A minibinder against a predicted PP-loop ATPase from Methanopyri

This site on a predicted ATPase of the PP-loop superfamily from Methanopyri poses an awkward chemical problem. Much of it is loop, rich in glycine and alanine, with few large side chains to grip. Around those loops, aromatic rings lie among acidic and basic residues, so a binder has to fit closely against backbone while accommodating both signs of charge.

Target sequence: MRAVALLSGGKDSTLAAHLAVEEGYELTHGLTVVPSDPESMMFHVPNADLGALVAQVMGLEPVRIRSGRDDEADIEEIARVLEGLDVDALVSGAIASRYQKERLDRLCEELGIEHVHPLWGMDPFEELELLVERGFEVMIIGVSAAGMDESWLGRRIDEDFIEDIRRLYEKYRIHPAGEGGEYETLVLDAPLFERRIVLERVEKRWDGFSGELIVEEARLMPKRR

Starting binder, 85 residues: MEELNPKEREKLYKKILQLVEKLRTAKSPDKKLQYARKIVSFSRWLIQSMLEDAEDGLSDGDKATIIEVLGYAEEAAKYVEENLQ

This is the structural model for those sequences.
């Protein structure tokens, strides 16, 4: 079955794409929604393109949709693109947002295709452990949560990260996998990547409680041996 | 940085007010949920910091701020609860 993966460049969408391939889906395209809002233009257009970069290193054809007026406009544009691609499934990294899942479920039902969401309902700590076990190299590129300061930007998700996030969950009830926007990620390497991503130049922005790394230049390198 | 000084607490309070405005005006349920979660988390952090720094007692202004911020956290928490189903 041929599938399109929704890709943001982050851990959830990338892991979901990997799990879909393990289940026997053939990924053909990576679909990325790019912000177009004036304040979303402060979403740093380079970072908005990271989903397309991940699609590229996975050997997928990248497809971009410019974000519209609202969520419904975005869904309509996704539907239009999917109809033109003649695929059997859409893969998403949906974990807990019932609103997001139900919109994608309805979209896929209307198109007569399958919505594949392998992470749905997964325990957040199980997801983080799975990323480590599967050899994902995941970097934190955005932070906005109690107990997280700018030193968290650039960290990798490893066992020490999981231990620290558990402490913050226990103290502040932040979502351990960042589902509430606590942190944003970029996958730098993963099993299905044909090449790894090396960040050559980044700009750090920090406002005292929230911040991000803006990726200005990246290079594709051979996988480690 | 878990510990906040008074200037940082003032900035966090202003951040919470911005998030409350965003929660009340946003149209997207997913964005509203994100704002609500942040309000709860940041409000807890601010109040914990104020309580930890007030070993000799809270000023009347601090008490009023805590009551106000608890109101925001309650509004946000109710929204989160209603939208988990």
């Amino acid at each position: 079955m041929r599938a399109v993966a929704l890709l943001s460049g982050g851990k959830d969408s990338t892991l979901a794409a990997h799990l879909a391939v393990e289940e026997g889906y053939e990924l053909t395209h990576g679909l990325t929604v790019v912000p177009s809002d004036p304040e979303s233009m402060m979403f740093h257009v380079p970072n908005a393109d990271l989903g397309a970069l991940v699609a590229q290193v996975m050997g997928l054809e990248p497809v971009r949709i410019r974000s519209g007026r609202d969520d419904e406009a975005d869904i309509e544009e996704i539907a239009r693109v999917l109809e033109g691609l003649d695929v059997d499934a859409l893969v998403s990294g949906a974990i807990a947002s019932r609103y997001q899942k139900e919109r994608l479920d309805r979209l896929c039902e209307e198109l007569g295709i399958e919505h594949v969401h392998p992470l749905w309902g997964m325990d957040p700590f199980e997801e983080l452990e799975l990323l480590v076990e599967r050899g994902f190299e995941v970097m934190i590129i955005g932070v906005s949560a109690a107990g997280m300061d700018e030193s968290w930007l650039g960290r990798r998700i490893d066992e020490d990260f999981i231990e620290d996030i558990r402490r913050l969950y226990e103290k502040y009830r932040i979502h351990p996998a960042g589902e509430g926007g606590e942190y944003e990620t970029l996958v730098l390497d993963a099993p299905l990547f044909e090449r790894r991503i090396v960040l050559e130049r980044v700009e750090k922005r920090w406002d005292g409680f929230s911040g991000e790394l803006i990726v200005e230049e990246a290079r594709l390198m051979p996988k480690r041996r | 940085m878990e510990e906040l000084n008074p200037k940082e607490r003032e900035k966090l309070y202003k951040k919470i007010l911005q998030l409350v405005e965003k929660l009340r005006t946003a149209k997207s349920p997913d964005k509203k949920l994100q704002y609500a979660r942040k309000i709860v988390s940041f409000s807890r952090w601010l109040i914990q910091s104020m309580l930890e720094d007030a070993e000799d007692g809270l000023s009347d202004g601090d008490k009023a701020t805590i009551i106000e911020v608890l109101g925001y956290a309650e509004e946000a928490a109710k929204y989160v609860e209603e939208n988990l189903q």

Nothing here is measured: the structures are computed, and each binding verdict comes from a predicted interface score.

In the starting model, the binder's helix 2 supplies most of the contacts. Its P29 and D30 lie against target Y99, Q34 and K38 against target G180 and G181, and F42 along target S144 to A146, while W45 reaches target A146, Y172 and F209. Helix 1 also meets target F209. Each candidate is compared with the baseline, the best design so far, and every mutation is in the binder.

1. L12F/K38L is expected to hurt badly. In the baseline, L12 on helix 1 rests on target F209, and K38 on helix 2 lies against target G181. The mutations enlarge the first side chain and replace the second with a shorter, branched, uncharged one. The complex cannot be modelled reliably, so there are no new contacts to interpret, and neither mutation can be blamed alone.

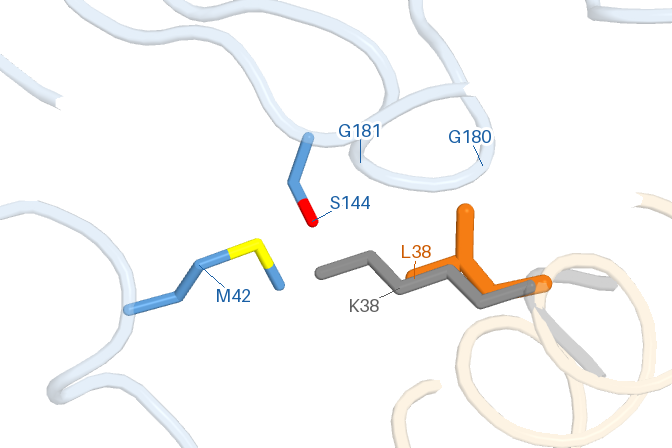
K38L, with the old side chain in gray, the new one in orange, and target M42, S144, G180 and G181 in blue. Throughout, dashed lines are the polar contacts of just the one model drawn; some don't hold up in repeat predictions, and the text doesn't count them.

2. With L12I/F42L, predicted affinity falls. The ring of F42 on helix 2 covers target S144, A145 and A146, and leucine would offer those small residues less surface. Isoleucine at 12 moves a branch point beside target F209. Either could loosen the fit, but the pose is again too uncertain to tell.

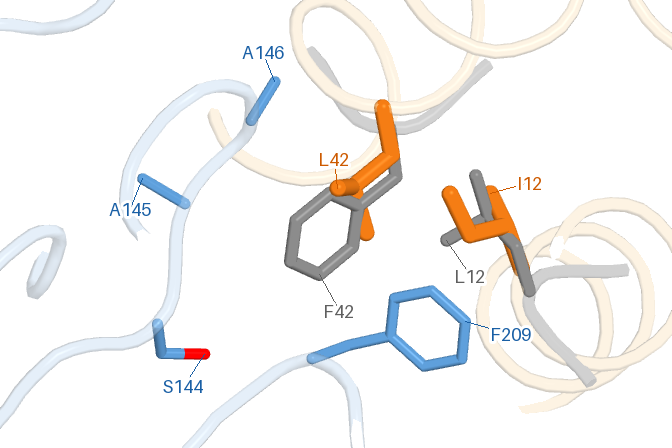
F42L and L12I with target S144, A145, A146 and F209.

3. D30I/W45M scores about level with the baseline and is not kept. Near the start of helix 2, I30 gives up the aspartate's hydrogen bond to target S97 but lies against target Y99 and Q100. M45 holds the tryptophan's contacts with target A146 and Y172 and loses target F209, which binder F42 picks up. That redistribution may explain why the smaller side chain is tolerated.

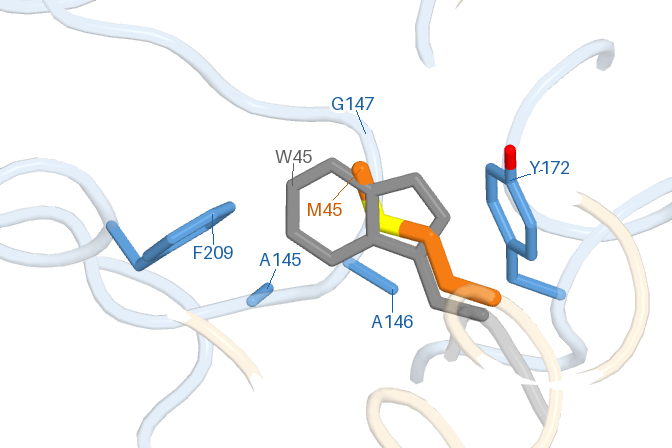
W45M among target A145, A146, G147, Y172 and F209.

4. D30L alone leaves predicted affinity essentially unchanged, and the baseline stands. Like isoleucine, leucine loses the hydrogen bond to target S97, stays on target Y99 and adds target Q100. Either that bond is worth little or the extra packing repays it.

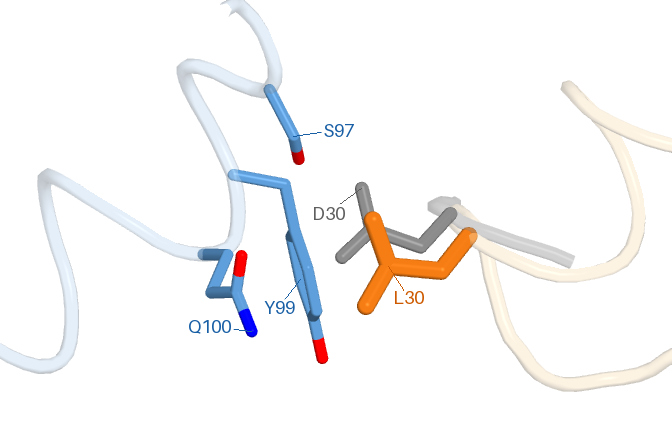
D30L beside target S97, Y99 and Q100.

5. K15G/D30S is expected neither to help nor to hurt, and is left behind. On helix 1, K15 makes a salt bridge to target D207 and a hydrogen bond to target S210, whereas glycine only grazes target F209. S30 trades the aspartate's bond and packing for faint contact with target D71, Y99 and Q100. These polar links appear dispensable, perhaps because water satisfies the same groups nearly as well.

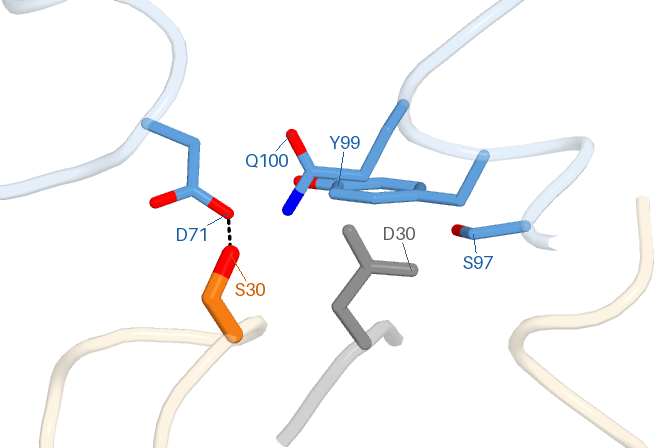
D30S with target D71, S97, Y99 and Q100.

6. S28N outperforms the baseline in silico and is carried forward. In the loop just before helix 2, serine and asparagine both hydrogen-bond to target D71. The longer amide may reach the carboxylate with better geometry, though the contacts do not establish that. Farther along the binder, S41 now settles against target Y172.

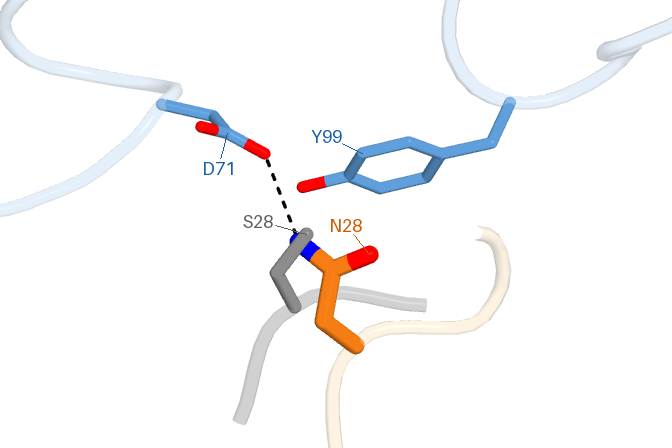
S28N next to target D71 and Y99.

7. Predicted affinity falls steeply with Q34D/R37K. On helix 2, Q34 lies against target G180, while the shorter D34 only skims target G180 and G181. Position 37 stays in light contact, moving from target H175 and G180 to E179 and G180. Lost packing and a new carboxylate near an acidic loop are plausible causes, but the two mutations are not separated.

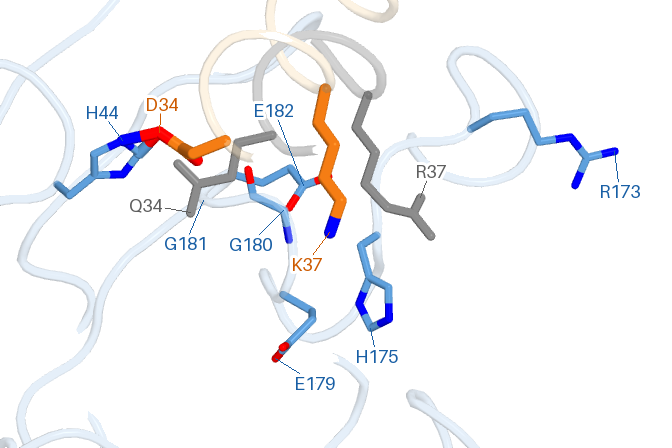
Q34D and R37K with target H175 and the loop from E179 to E182.

8. Q48D is inferior by the score. Both side chains, late in helix 2, merely brush target K171 and Y172, so the contacts do not explain the drop. Aspartate forms no salt bridge with the lysine, and its charge may be poorly suited to lying beside the tyrosine ring.

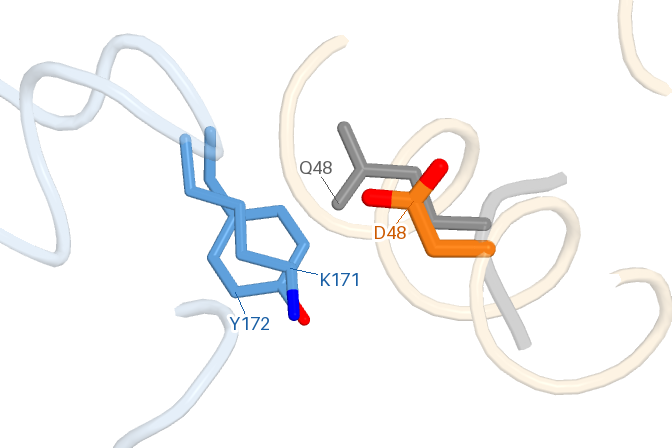
Q48D near target K171 and Y172.

9. D30H underperforms in silico. The hydrogen bond to target S97 and the packing against target Y99 disappear, and histidine finds no lasting partner. The whole binder shifts, and its K38 loses a hydrogen bond to target S144. Since leucine is tolerated here, as are isoleucine and serine in double mutants, the trouble is more likely the fit of the imidazole ring than the missing aspartate.

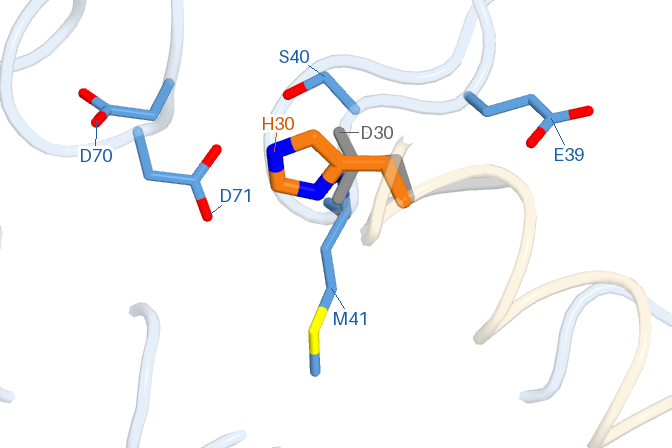
D30H, with the old binder laid onto the new pose, and target E39, S40, M41, D70 and D71.

10. R37E is expected to hurt severely. The arginine makes only glancing contact with target H175 and G180, but glutamate puts a negative charge close to target E182. Repulsion is the natural reading, and it would also fit the result with aspartate one turn away in candidate 7. A position that makes little contact can still be very sensitive to charge.

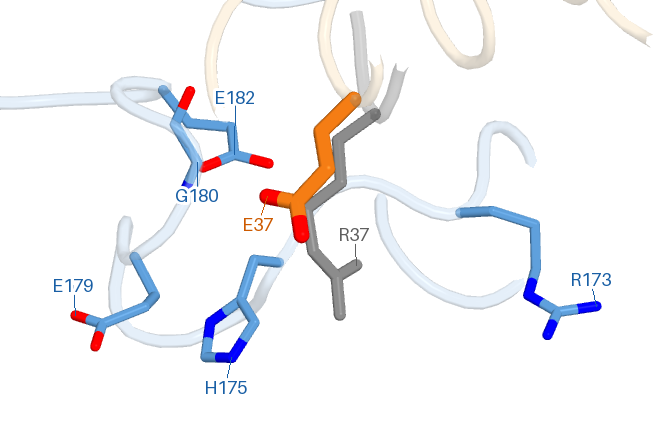
R37E with target R173, H175, E179, G180 and E182.

11. S41Q lowers predicted affinity. Serine, in the middle of helix 2, sits against target Y172. Glutamine instead reaches target I174 and hydrogen-bonds to target E182 and the backbone of target A146. The added contacts do not account for the loss; possibly confining and desolvating a larger polar group costs more than its bonds return.

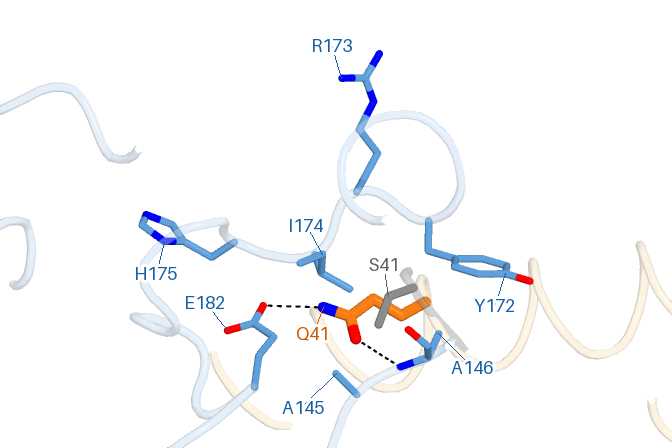
S41Q amid target A146, Y172, I174, E182 and their neighbors.

12. L4V/R44E is inferior to the baseline by the score. R44 on helix 2 sits near the like charge of target R173, but it also lies along target Y172 and hydrogen-bonds to the backbone of target K171. Glutamate keeps neither contact and forms no salt bridge. In the N-terminal loop, V4 meets target F209 more fully than leucine does. The lost arginine contacts therefore seem the likelier cause, although neither mutation is tested alone.

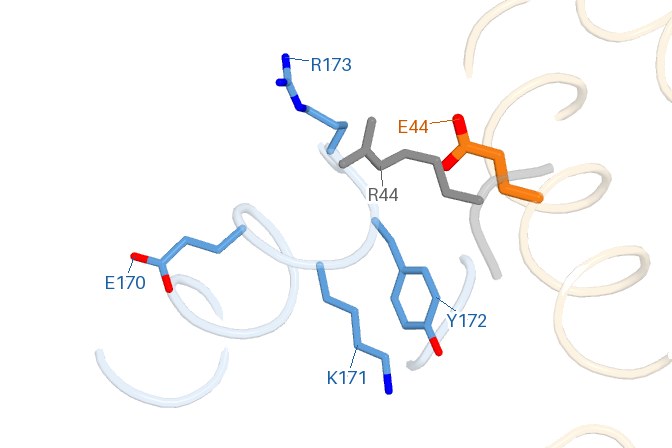
R44E alongside target E170, K171, Y172 and R173.

13. L4S underperforms by a wide margin in silico. Leucine only grazes target F209, and serine has no stable contact, a small difference for so large an effect. Elsewhere, binder M1 loses its backbone hydrogen bond to target D149, and W45 loses contact with target G147. A hydrophobic residue at 4 may help hold the binder's N-terminal loop in place.

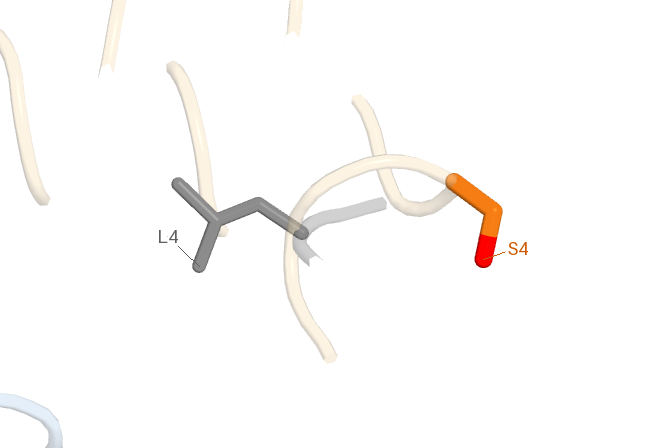
L4S, with the old binder laid onto the new pose and no target residue near enough to draw.

14. With Q48I, predicted affinity rises sharply, and this candidate becomes the baseline. Where glutamine hardly reaches target K171 and Y172, isoleucine packs against both. The lysine's methylene chain and the tyrosine ring probably act as one nonpolar patch, which would also explain why aspartate fares poorly. Binder E2 gains a salt bridge to target R167, and R37 closes onto target G180.

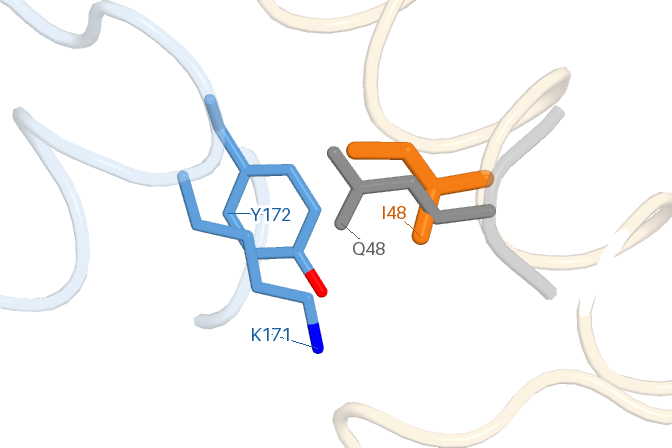
Q48I beside target K171 and Y172.

15. K15F/R37M is superior by the score, and both mutations are kept. K15 has no persistent contact in the current baseline, whereas phenylalanine rests against target F209. Methionine extends the packing at 37 from target G180 to H175 and E179 as well, so a positive charge is apparently not required beside this acidic loop. Both add plausible nonpolar contact, and the credit cannot be divided.

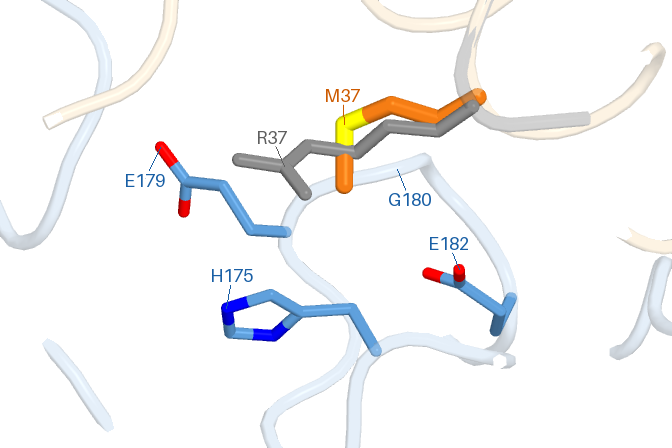
R37M with target H175, E179, G180 and E182.

16. I48F makes no appreciable difference in silico, so isoleucine stays. Phenylalanine covers the same target residues, K171 and Y172, and binder S41 regains contact with target Y172. The patch seems to accept either hydrophobic shape, with no reward for the extra bulk.

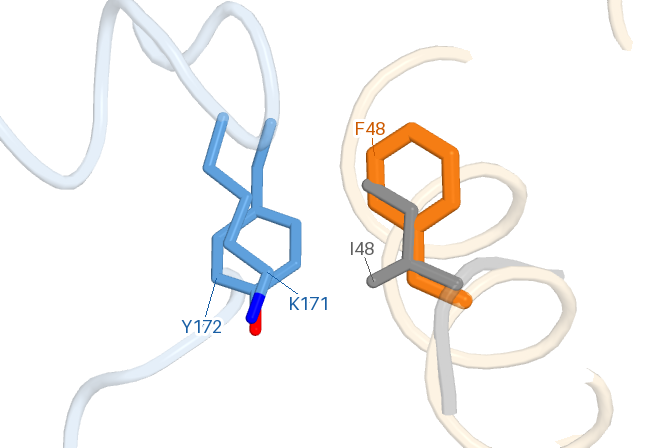
I48F next to target K171 and Y172.

The best design overall is candidate 15, which carries K15F/S28N/R37M/Q48I. It is far superior to the start by the score, and its interface is modelled with confidence.

Final sequence: MEELNPKEREKLYKFILQLVEKLRTAKNPDKKLQYAMKIVSFSRWLIISMLEDAEDGLSDGDKATIIEVLGYAEEAAKYVEENLQ

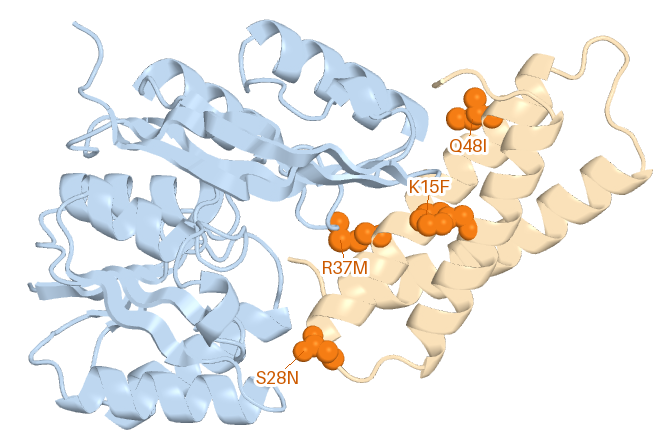
The whole final complex, with the target in pale blue, the binder in pale orange, and the side chains that differ from the start as orange spheres.

The predictions favor a binder whose helix 2 lays nonpolar surface across the target's small-residue loops and Y172. The clearest preference is for a hydrophobic side chain at 48, isoleucine or phenylalanine, against target K171 and Y172. F42 and W45 cover target S144 to G147, though methionine at 45 is tolerated in a double mutant. Q34, M37 and K38 line the loop around target G180, while K11, L12 and F15 gather on target F209, with M37 and F15 supported only as a pair.

Among polar contacts, the models favor asparagine at 28 for target D71, a small serine at 41, and probably arginine at 44 for the backbone of target K171. The binder's C-terminal backbone also hydrogen-bonds to target A96 and R98, though no candidate tests this. Position 30, beside target Y99, accepts several side chains.

The changes predicted to cost most on their own are an acid at 37, near target E182, and serine in place of leucine at 4. Aspartate at 48, histidine at 30 and glutamine at 41 are also disfavored. Acids at 34 and 44 and the substitutions at 12, 38 and 42 deserve caution, although the evidence against them comes only from paired mutations.